User: The target is a nucleotidyltransferase from Cyanophyceae.

Target sequence: MVHPALSAILERLRDSLERIYGPELKDLILFGSQAKNTAKEDSDIDIAIVLKHNFNLDQELEKTSAIIADICLEYDILINRIFMDNEYFEKHRSALIRNIQREGIYL

Starting nanobody sequence: DVQLVESGGGLVQPGGSLRLSCAASGFIFRDYVMGWFRQAPGKEREFIGAIIVSKDRKFYAVSEKGRFTISRDNSKNTLYLQMNSLRPEDTAVYYCAADQYPLDSFYDYEYWGQGTLVTVSS

Here is the predicted structure of the unmutated complex.
């Protein structure tokens, strides 16, 4: 039996989001403790879903809730997701954006 | 025994390019996850990127966006790092790493090379 691992979780997550968004998915970025070598066994997985265009947050949460829940249940983990459009990601200088740009990992 | 041997380091001017190699032996190359790291003096080891060799599936640090490219040659059991647009802050010892099992993080690898020094200076 293959035990769960971060790379396997991230591959499944990437594949699922590619199916949902297709060309609208600009980038998927891991950030937070899992991207910084500060993760503990029970650390959350923090992902940024960068879409090419403006979006409605409630709709995007609804589109992704089932797959996120399935992965979380299967691997006994928590996944926190945030959405932003590419213009916001490229041009804003918030602390969150700077952290993602400094320490994030493209998935 | 598993061995990872980096090569291709050296002195290069700012704006230049360099290709590093990591020759792997002692394991079935295509079954592994491999990574590139670097460490400058007085700093923590920094993740550059990783590859699931069998799938040619690559992961890159956002901080190096578009400057560095990972590739591999399965027939030579060799991992490569192409580095472009080099800057003085890229000066570091560069390491390759390998692990047969998926990891809980991108930093936890079973095998490490000895490193190759890259110096970017005018």
């Amino acid at each position: 039996m293959v035990h769960p691992a971060l790379s396997a979780i991230l591959e499944r997550l990437r594949d699922s989001l590619e199916r949902i968004y297709g060309p609208e998915l600009k980038d998927l970025i891991l950030f937070g403790s899992q991207a910084k070598n500060t993760a503990k066994e029970d650390s959350d997985i923090d992902i940024a879903i960068v879409l090419k265009h403006n979006f409605n947050l409630d709709q995007e949460l609804e589109k992704t809730s089932a797959i996120i829940a399935d992965i979380c249940l299967e691997y006994d983990i928590l996944i926190n997701r945030i959405f932003m459009d590419n213009e916001y990601f490229e041009k804003h200088r918030s602390a969150l954006i700077r952290n993602i740009q400094r320490e994030g990992i493209y998935l | 025994d598993v061995q990872l041997v980096e090569s291709g380091g050296g002195l290069v001017q700012p704006g230049g390019s360099l290709r590093l190699s990591c020759a792997a032996s002692g394991f079935i190359f295509r079954d592994y996850v491999m990574g590139w790291f670097r460490q400058a003096p007085g700093k923590e080891r920094e993740f550059i990127g990783a590859i699931i060799v069998s799938k040619d599936r690559k992961f890159y640090a956002v901080s190096e966006k578009g400057r560095f490219t990972i590739s591999r040659d399965n027939s030579k059991n060799t991992l490569y790092l192409q580095m472009n647009s080099l800057r003085p802050e890229d000066t570091a010892v560069y390491y390759c790493a390998a692990d047969q099992y998926p990891l809980d993080s991108f930093y936890d690898y079973e095998y490490w090379g000895q490193g190759t020094l890259v110096t970017v200076s005018s």

All structures and binding effects discussed here are predicted by computation rather than measured in a laboratory.

Numbering sequentially along each chain, what does P to V at binder position 102 do?

Expert: Predicted binding is weaker. The binder's P102, in the CDR3 loop, rests against target A5. Valine instead makes backbone hydrogen bonds with target L6 and S7, and some packing appears elsewhere, but binder Y107 loses its hydrogen bond to the backbone of target A35. Proline's rigidity may help position the loop. The starting sequence remains the working design.

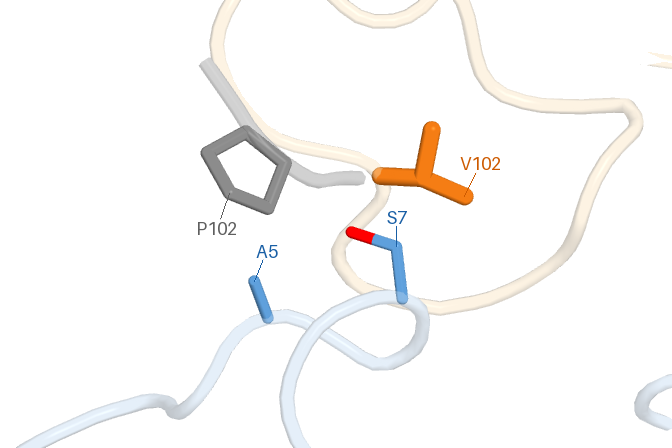
P to V at position 102 near target A5 and S7, with the old side chain gray, the new one orange and target residues blue. Each close-up shows one of several predicted models, with close polar atoms joined by dashes; the description keeps to bonds found in a majority of the models.

User: What about P to K at position 102 with S to I at position 105?

Expert: This variant is expected to be a weaker binder. Where proline lies against target A5 and serine grazes target L6, both new side chains only brush target S7. Binder L103 gains contact with target P4 but loses its backbone hydrogen bond with target L6, which may be a poor trade.

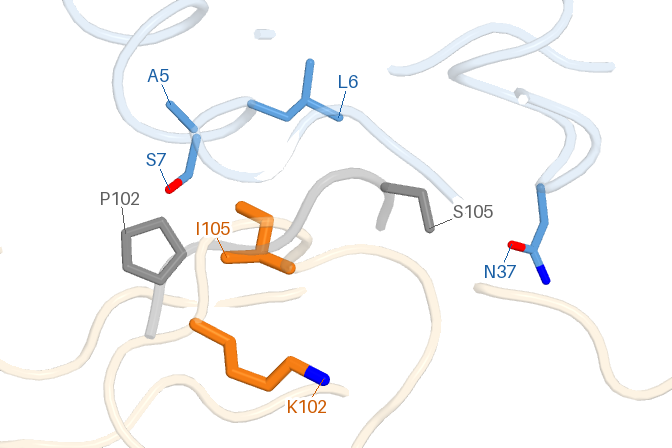
P to K at position 102 and S to I at position 105, with target A5, L6, S7 and N37.

User: And L to N at position 103 with F to Y at position 106?

Expert: Predicted binding is much weaker. In the working design's CDR3, L103 bonds backbone to backbone with target L6, while F106 nestles among target L6, L10, L30 and I105. The variant has no reliable modelled placement. A hydroxyl could be costly in that hydrophobic patch, but the replacements' effects cannot be separated.

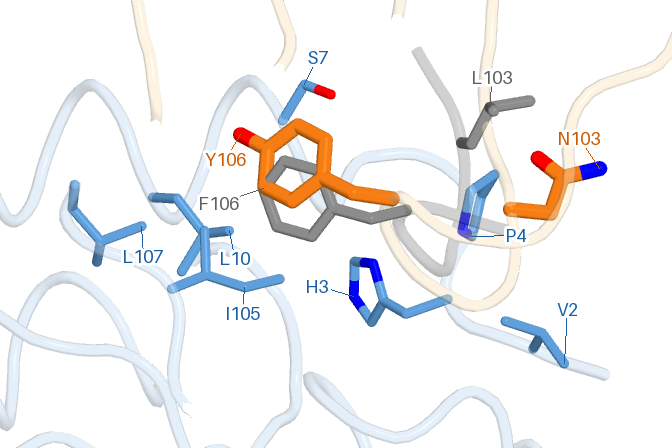
L to N at position 103 and F to Y at position 106, with target P4, S7, L10 and I105.

User: How does S to L at position 105 fare alone?

Expert: It makes predicted binding far weaker. The binder's small serine only skims target L6, and with leucine the complex becomes uncertain. The contacts do not explain so large an effect.

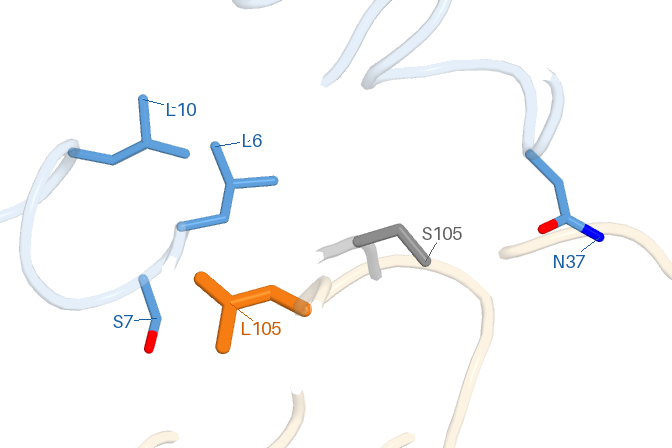
S to L at position 105, overlaid on the working design's pose, with target L6, S7, L10 and N37.

User: What happens with Y to I at position 107?

Expert: A much weaker binder is expected. This CDR3 tyrosine hydrogen-bonds to the backbone of target A35 and lies along target K36 and N37. Isoleucine has neither the ring nor the hydroxyl, which may be why the variant cannot be placed with confidence.

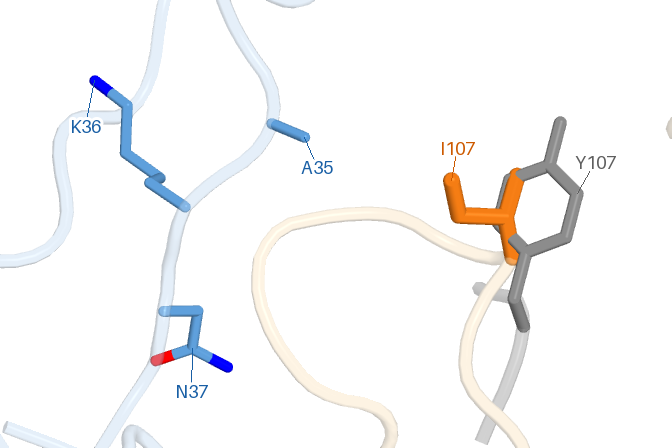
Y to I at position 107, with target A35, K36 and N37.

User: And Y to A at position 107?

Expert: Again, predicted binding is much weaker, with no dependable arrangement on the target. Alanine is probably too short to reproduce tyrosine's contacts with target A35, K36 and N37. Neither a small nor a branched aliphatic side chain stands in for it.

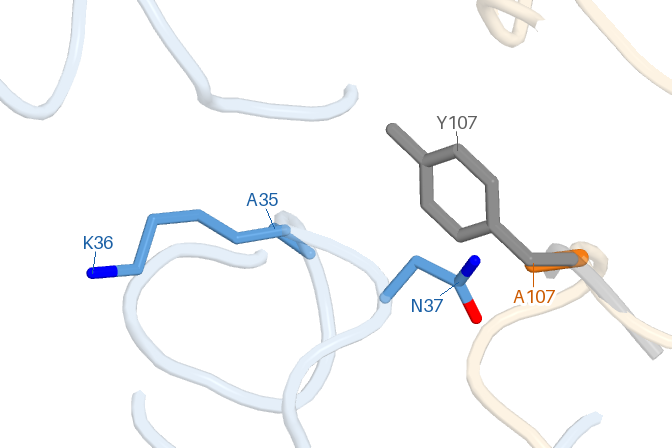
Y to A at position 107, beside target A35, K36 and N37.

User: What about P to Y at position 102 with F to Y at position 106?

Expert: This is expected to be a far weaker binder. The replacements alter both the proline against target A5 and the phenylalanine in the target's hydrophobic patch. The new contacts are uncertain, and either change could be responsible.

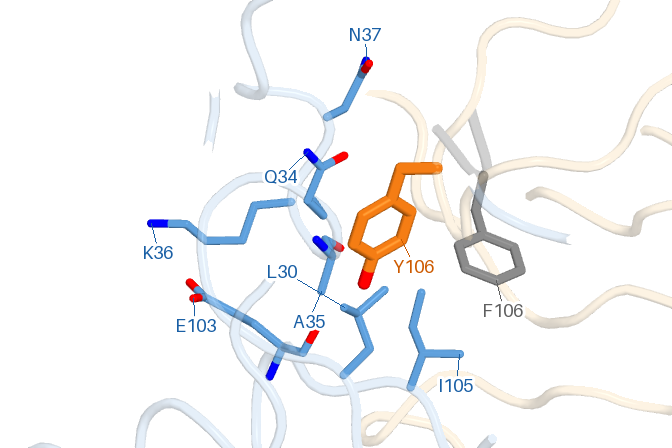
F to Y at position 106, overlaid on the working design's pose, with target L30, Q34 and I105.

User: What comes of F to I at position 59 with L to S at position 103?

Expert: Predicted binding is much weaker. Beforehand, binder F59 in CDR2 leans on target L107, and binder L103 bonds to the backbone of target L6. Afterwards, no convincing binding mode emerges. Both replacements shrink hydrophobic side chains, though their separate costs are unknown.

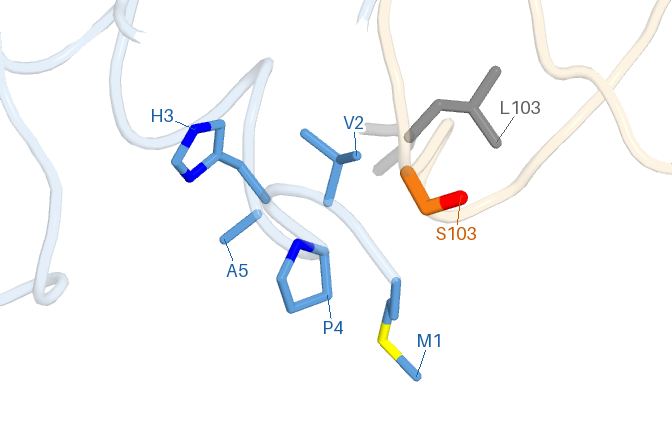
L to S at position 103, with target M1 through A5.

User: And F to K at position 59 by itself?

Expert: The variant is expected to bind much more weakly, and its position on the target is unresolved. Lysine puts a charge where an aromatic ring meets target L107, so this spot probably prefers a nonpolar partner.

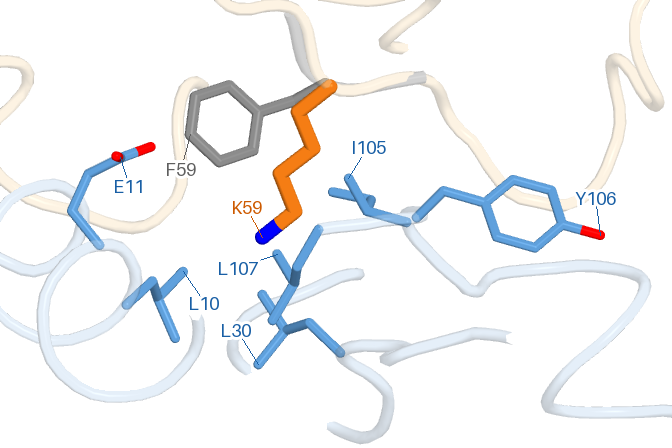
F to K at position 59, superimposed on the working design's pose, with target I105, Y106 and L107.

User: What about R to E at position 57 with D to T at position 104?

Expert: Predicted binding is stronger, and this variant becomes the working design. Binder R57, in CDR2, sits near the similarly positive target R14. Glutamate lies against that arginine and forms a salt bridge with it, although it also approaches the negative target E11.

In CDR3, D104 only grazes target P4, A5, L6 and Q34, whereas threonine settles against P4. The backbone of binder L103 gains hydrogen bonds with target S7, and binder K55 gains packing against target E11. Turning repulsion into attraction is a plausible explanation, but neither replacement is tested alone.

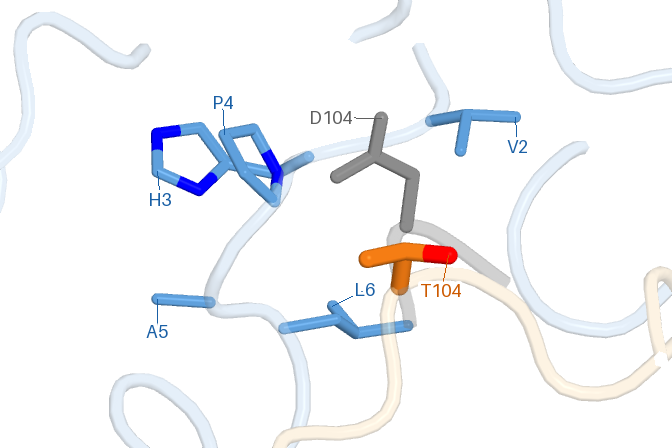
D to T at position 104, with target V2 through L6.

User: From there, what do T to Y at position 104 and F to M at position 106 do?

Expert: They leave predicted binding far weaker, without a trustworthy model of the complex. Tyrosine may be too bulky for threonine's place by target P4, or flexible methionine may fit target L6, L10, L30 and I105 less well than the ring does.

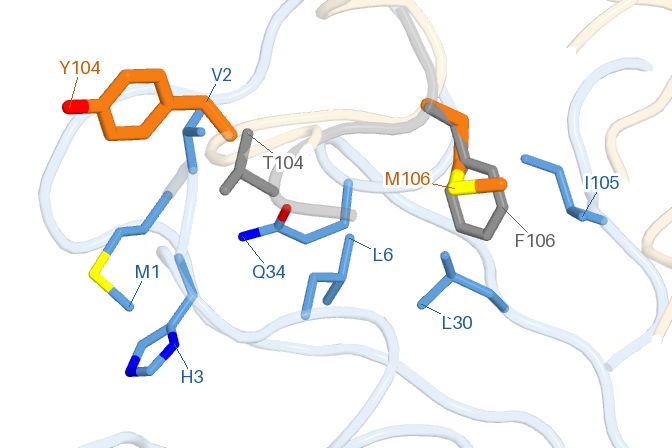
T to Y at position 104 and F to M at position 106, overlaid on the working design's pose, with target H3, L6, L30 and I105.

User: How about L to F at position 103?

Expert: This is expected to be a stronger binder. Phenylalanine keeps leucine's backbone hydrogen bonds with target L6 and S7 and adds packing against S7. Elsewhere, binder S63 now presses against target R102 and binder Y107 against target A35, while binder K55 and T104 lose their packing with target E11 and P4, respectively. The broad ring may seat the loop better at the start of the target helix. F103 joins E57 and T104 in the working design.

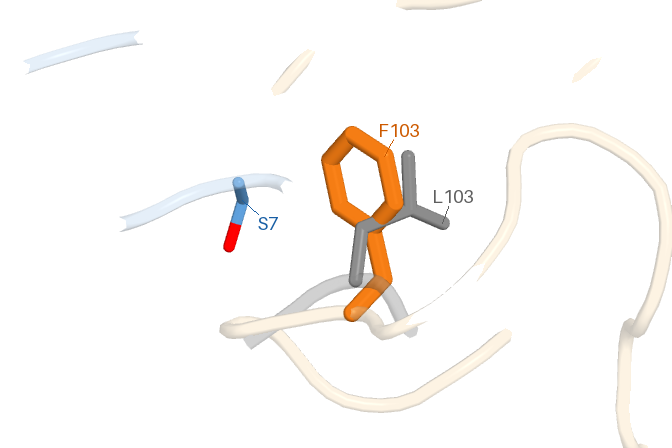
L to F at position 103, beside target S7.

User: And F to L at position 106?

Expert: Predicted binding becomes much weaker, and the binder's placement is uncertain. Leucine is still hydrophobic, so the patch formed by target L6, L10, L30 and I105 seems to need phenylalanine's size or flat shape as well.

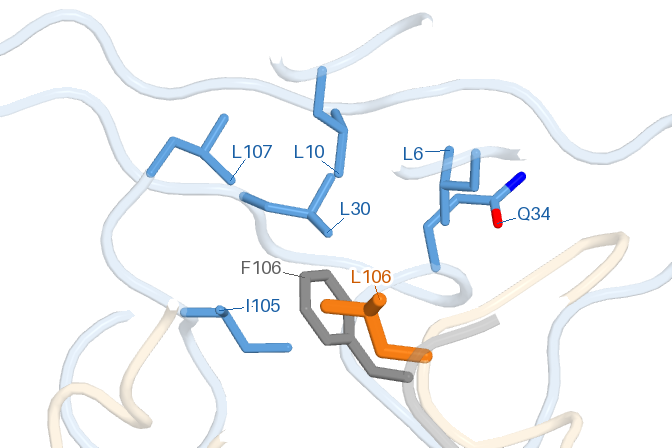
F to L at position 106, with target L6, L10, L30 and I105.

User: What does I to N at position 52 do?

Expert: A far weaker binder is expected. This CDR2 isoleucine makes only glancing contact with target E11, and asparagine has no lasting target contact. However, binder K55 loses its salt bridge with target E11, and binder S63 its packing against target R102. Isoleucine may therefore support the interface indirectly by shaping the loop.

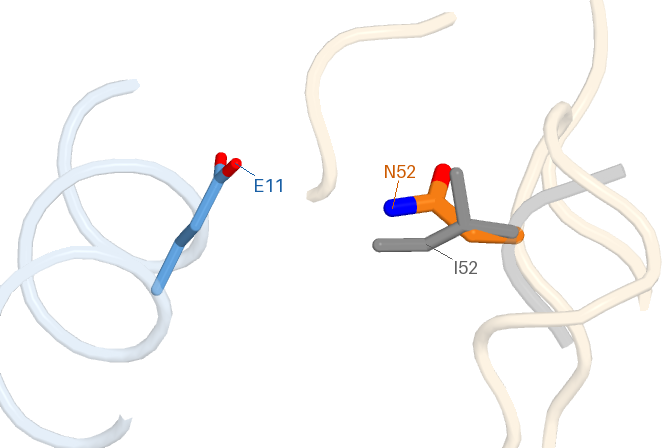
I to N at position 52, near target E11.

User: What about F to L at position 103 with T to V at position 104?

Expert: Predicted binding is much weaker. Leucine retains a backbone bond with target S7, but loses the ring's packing there and the bond with target L6. Valine lies against target V2, H3 and P4, where threonine only skims target A5 and L6. Binder Y101 also loses its hydrogen bond to target E11, and binder Y107 its packing against target A35. The new contacts apparently fail to compensate.

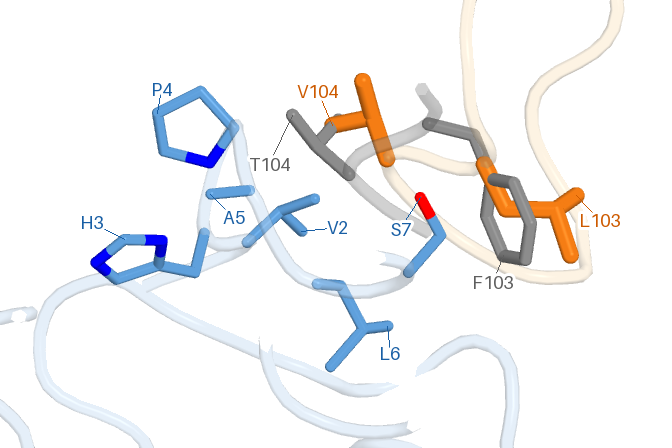
F to L at position 103 and T to V at position 104, with target V2 through S7.

User: And P to Y at position 102 with F to Y at position 103?

Expert: This variant is expected to be a much weaker binder. Its modelled position is too uncertain to say what becomes of proline's contact with target A5 or phenylalanine's with target L6 and S7. Losing proline's constraint may contribute.

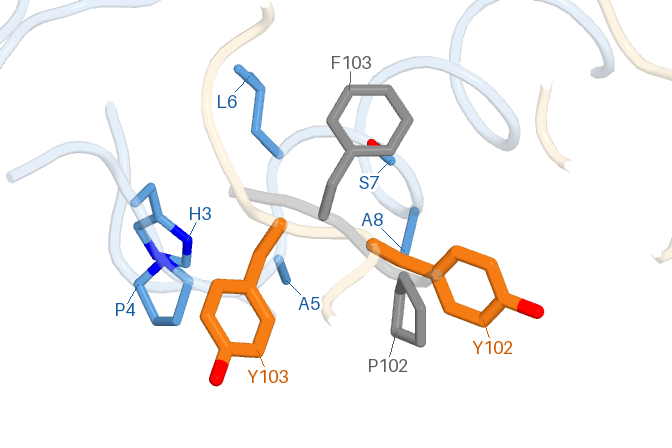
P to Y at position 102 and F to Y at position 103, with target H3 through A8.

User: What follows from F to I at position 103 with Y to G at position 107?

Expert: Far weaker binding is predicted, with no clear docking arrangement. Isoleucine removes the ring against target S7, and glycine removes the side chain that reaches target A35, K36 and N37. The earlier single replacements at binder position 107 suggest that losing tyrosine could be enough.

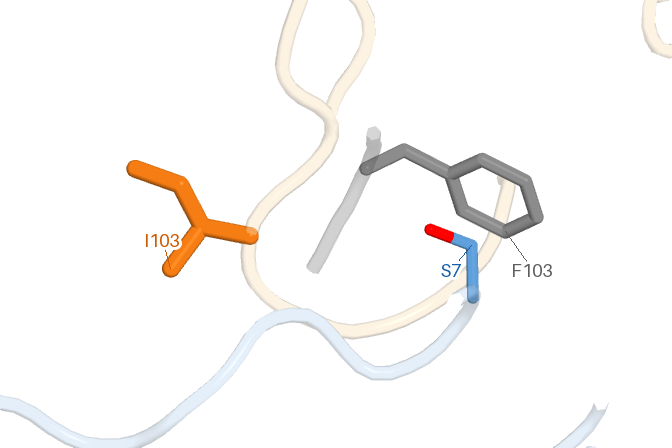
F to I at position 103, superimposed on the working design's pose, beside target S7.

User: How about P to M at position 102 with T to F at position 104?

Expert: Predicted binding is much weaker. Methionine keeps proline's contact with target A5 and adds target S7, while phenylalanine exchanges threonine's light touch on target A5 and L6 for packing against target P4. But binder F103 loses its backbone hydrogen bonds with target S7, and binder Y101 its bond to target E11. The larger side chains may push the loop out of alignment.

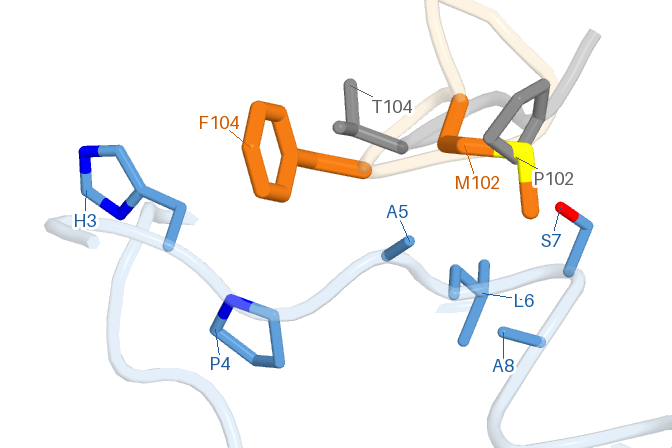
P to M at position 102 and T to F at position 104, with target H3 through A8.

User: Which design is best overall?

Expert: It is the working design carrying R to E at position 57, L to F at position 103 and D to T at position 104. Its predicted binding is far stronger than the starting nanobody's, and its interface is modelled with confidence.

Final sequence: DVQLVESGGGLVQPGGSLRLSCAASGFIFRDYVMGWFRQAPGKEREFIGAIIVSKDEKFYAVSEKGRFTISRDNSKNTLYLQMNSLRPEDTAVYYCAADQYPFTSFYDYEYWGQGTLVTVSS

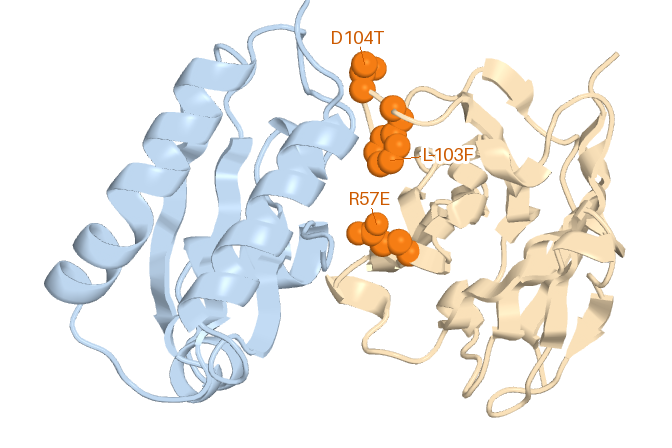
The whole final complex, with the target pale blue, the binder pale orange and side chains that differ from the start as orange spheres.

User: What does this target want from a binder?

Expert: The predictions favor an aromatic CDR3: binder F106 against target L6, L10, L30 and I105, binder Y107 bonded to the backbone of target A35, and binder F103 against target S7, with its backbone bonded to target L6 and S7.

In CDR2, they favor F59 against target L107 and complementary charges, with binder E57 facing target R14 and binder K55 facing target E11, which also bonds to binder Y101. The gain with E57 is seen only alongside binder T104.

The framework contributes too, though no variant probes it. Binder F47 and V62 contact target I105, while binder Y60, V62 and S63 form backbone bonds with target Y106, G104 and Q101, respectively.

The predictions argue against giving up the binder's rings at 59, 106 and 107, placing asparagine at 52, or putting a bulky aliphatic residue at 105. Every variant that replaces P102 or puts a ring at 104 is also predicted to bind more weakly, though most carry another change. Extra packing seems a poor bargain when it costs existing hydrogen bonds.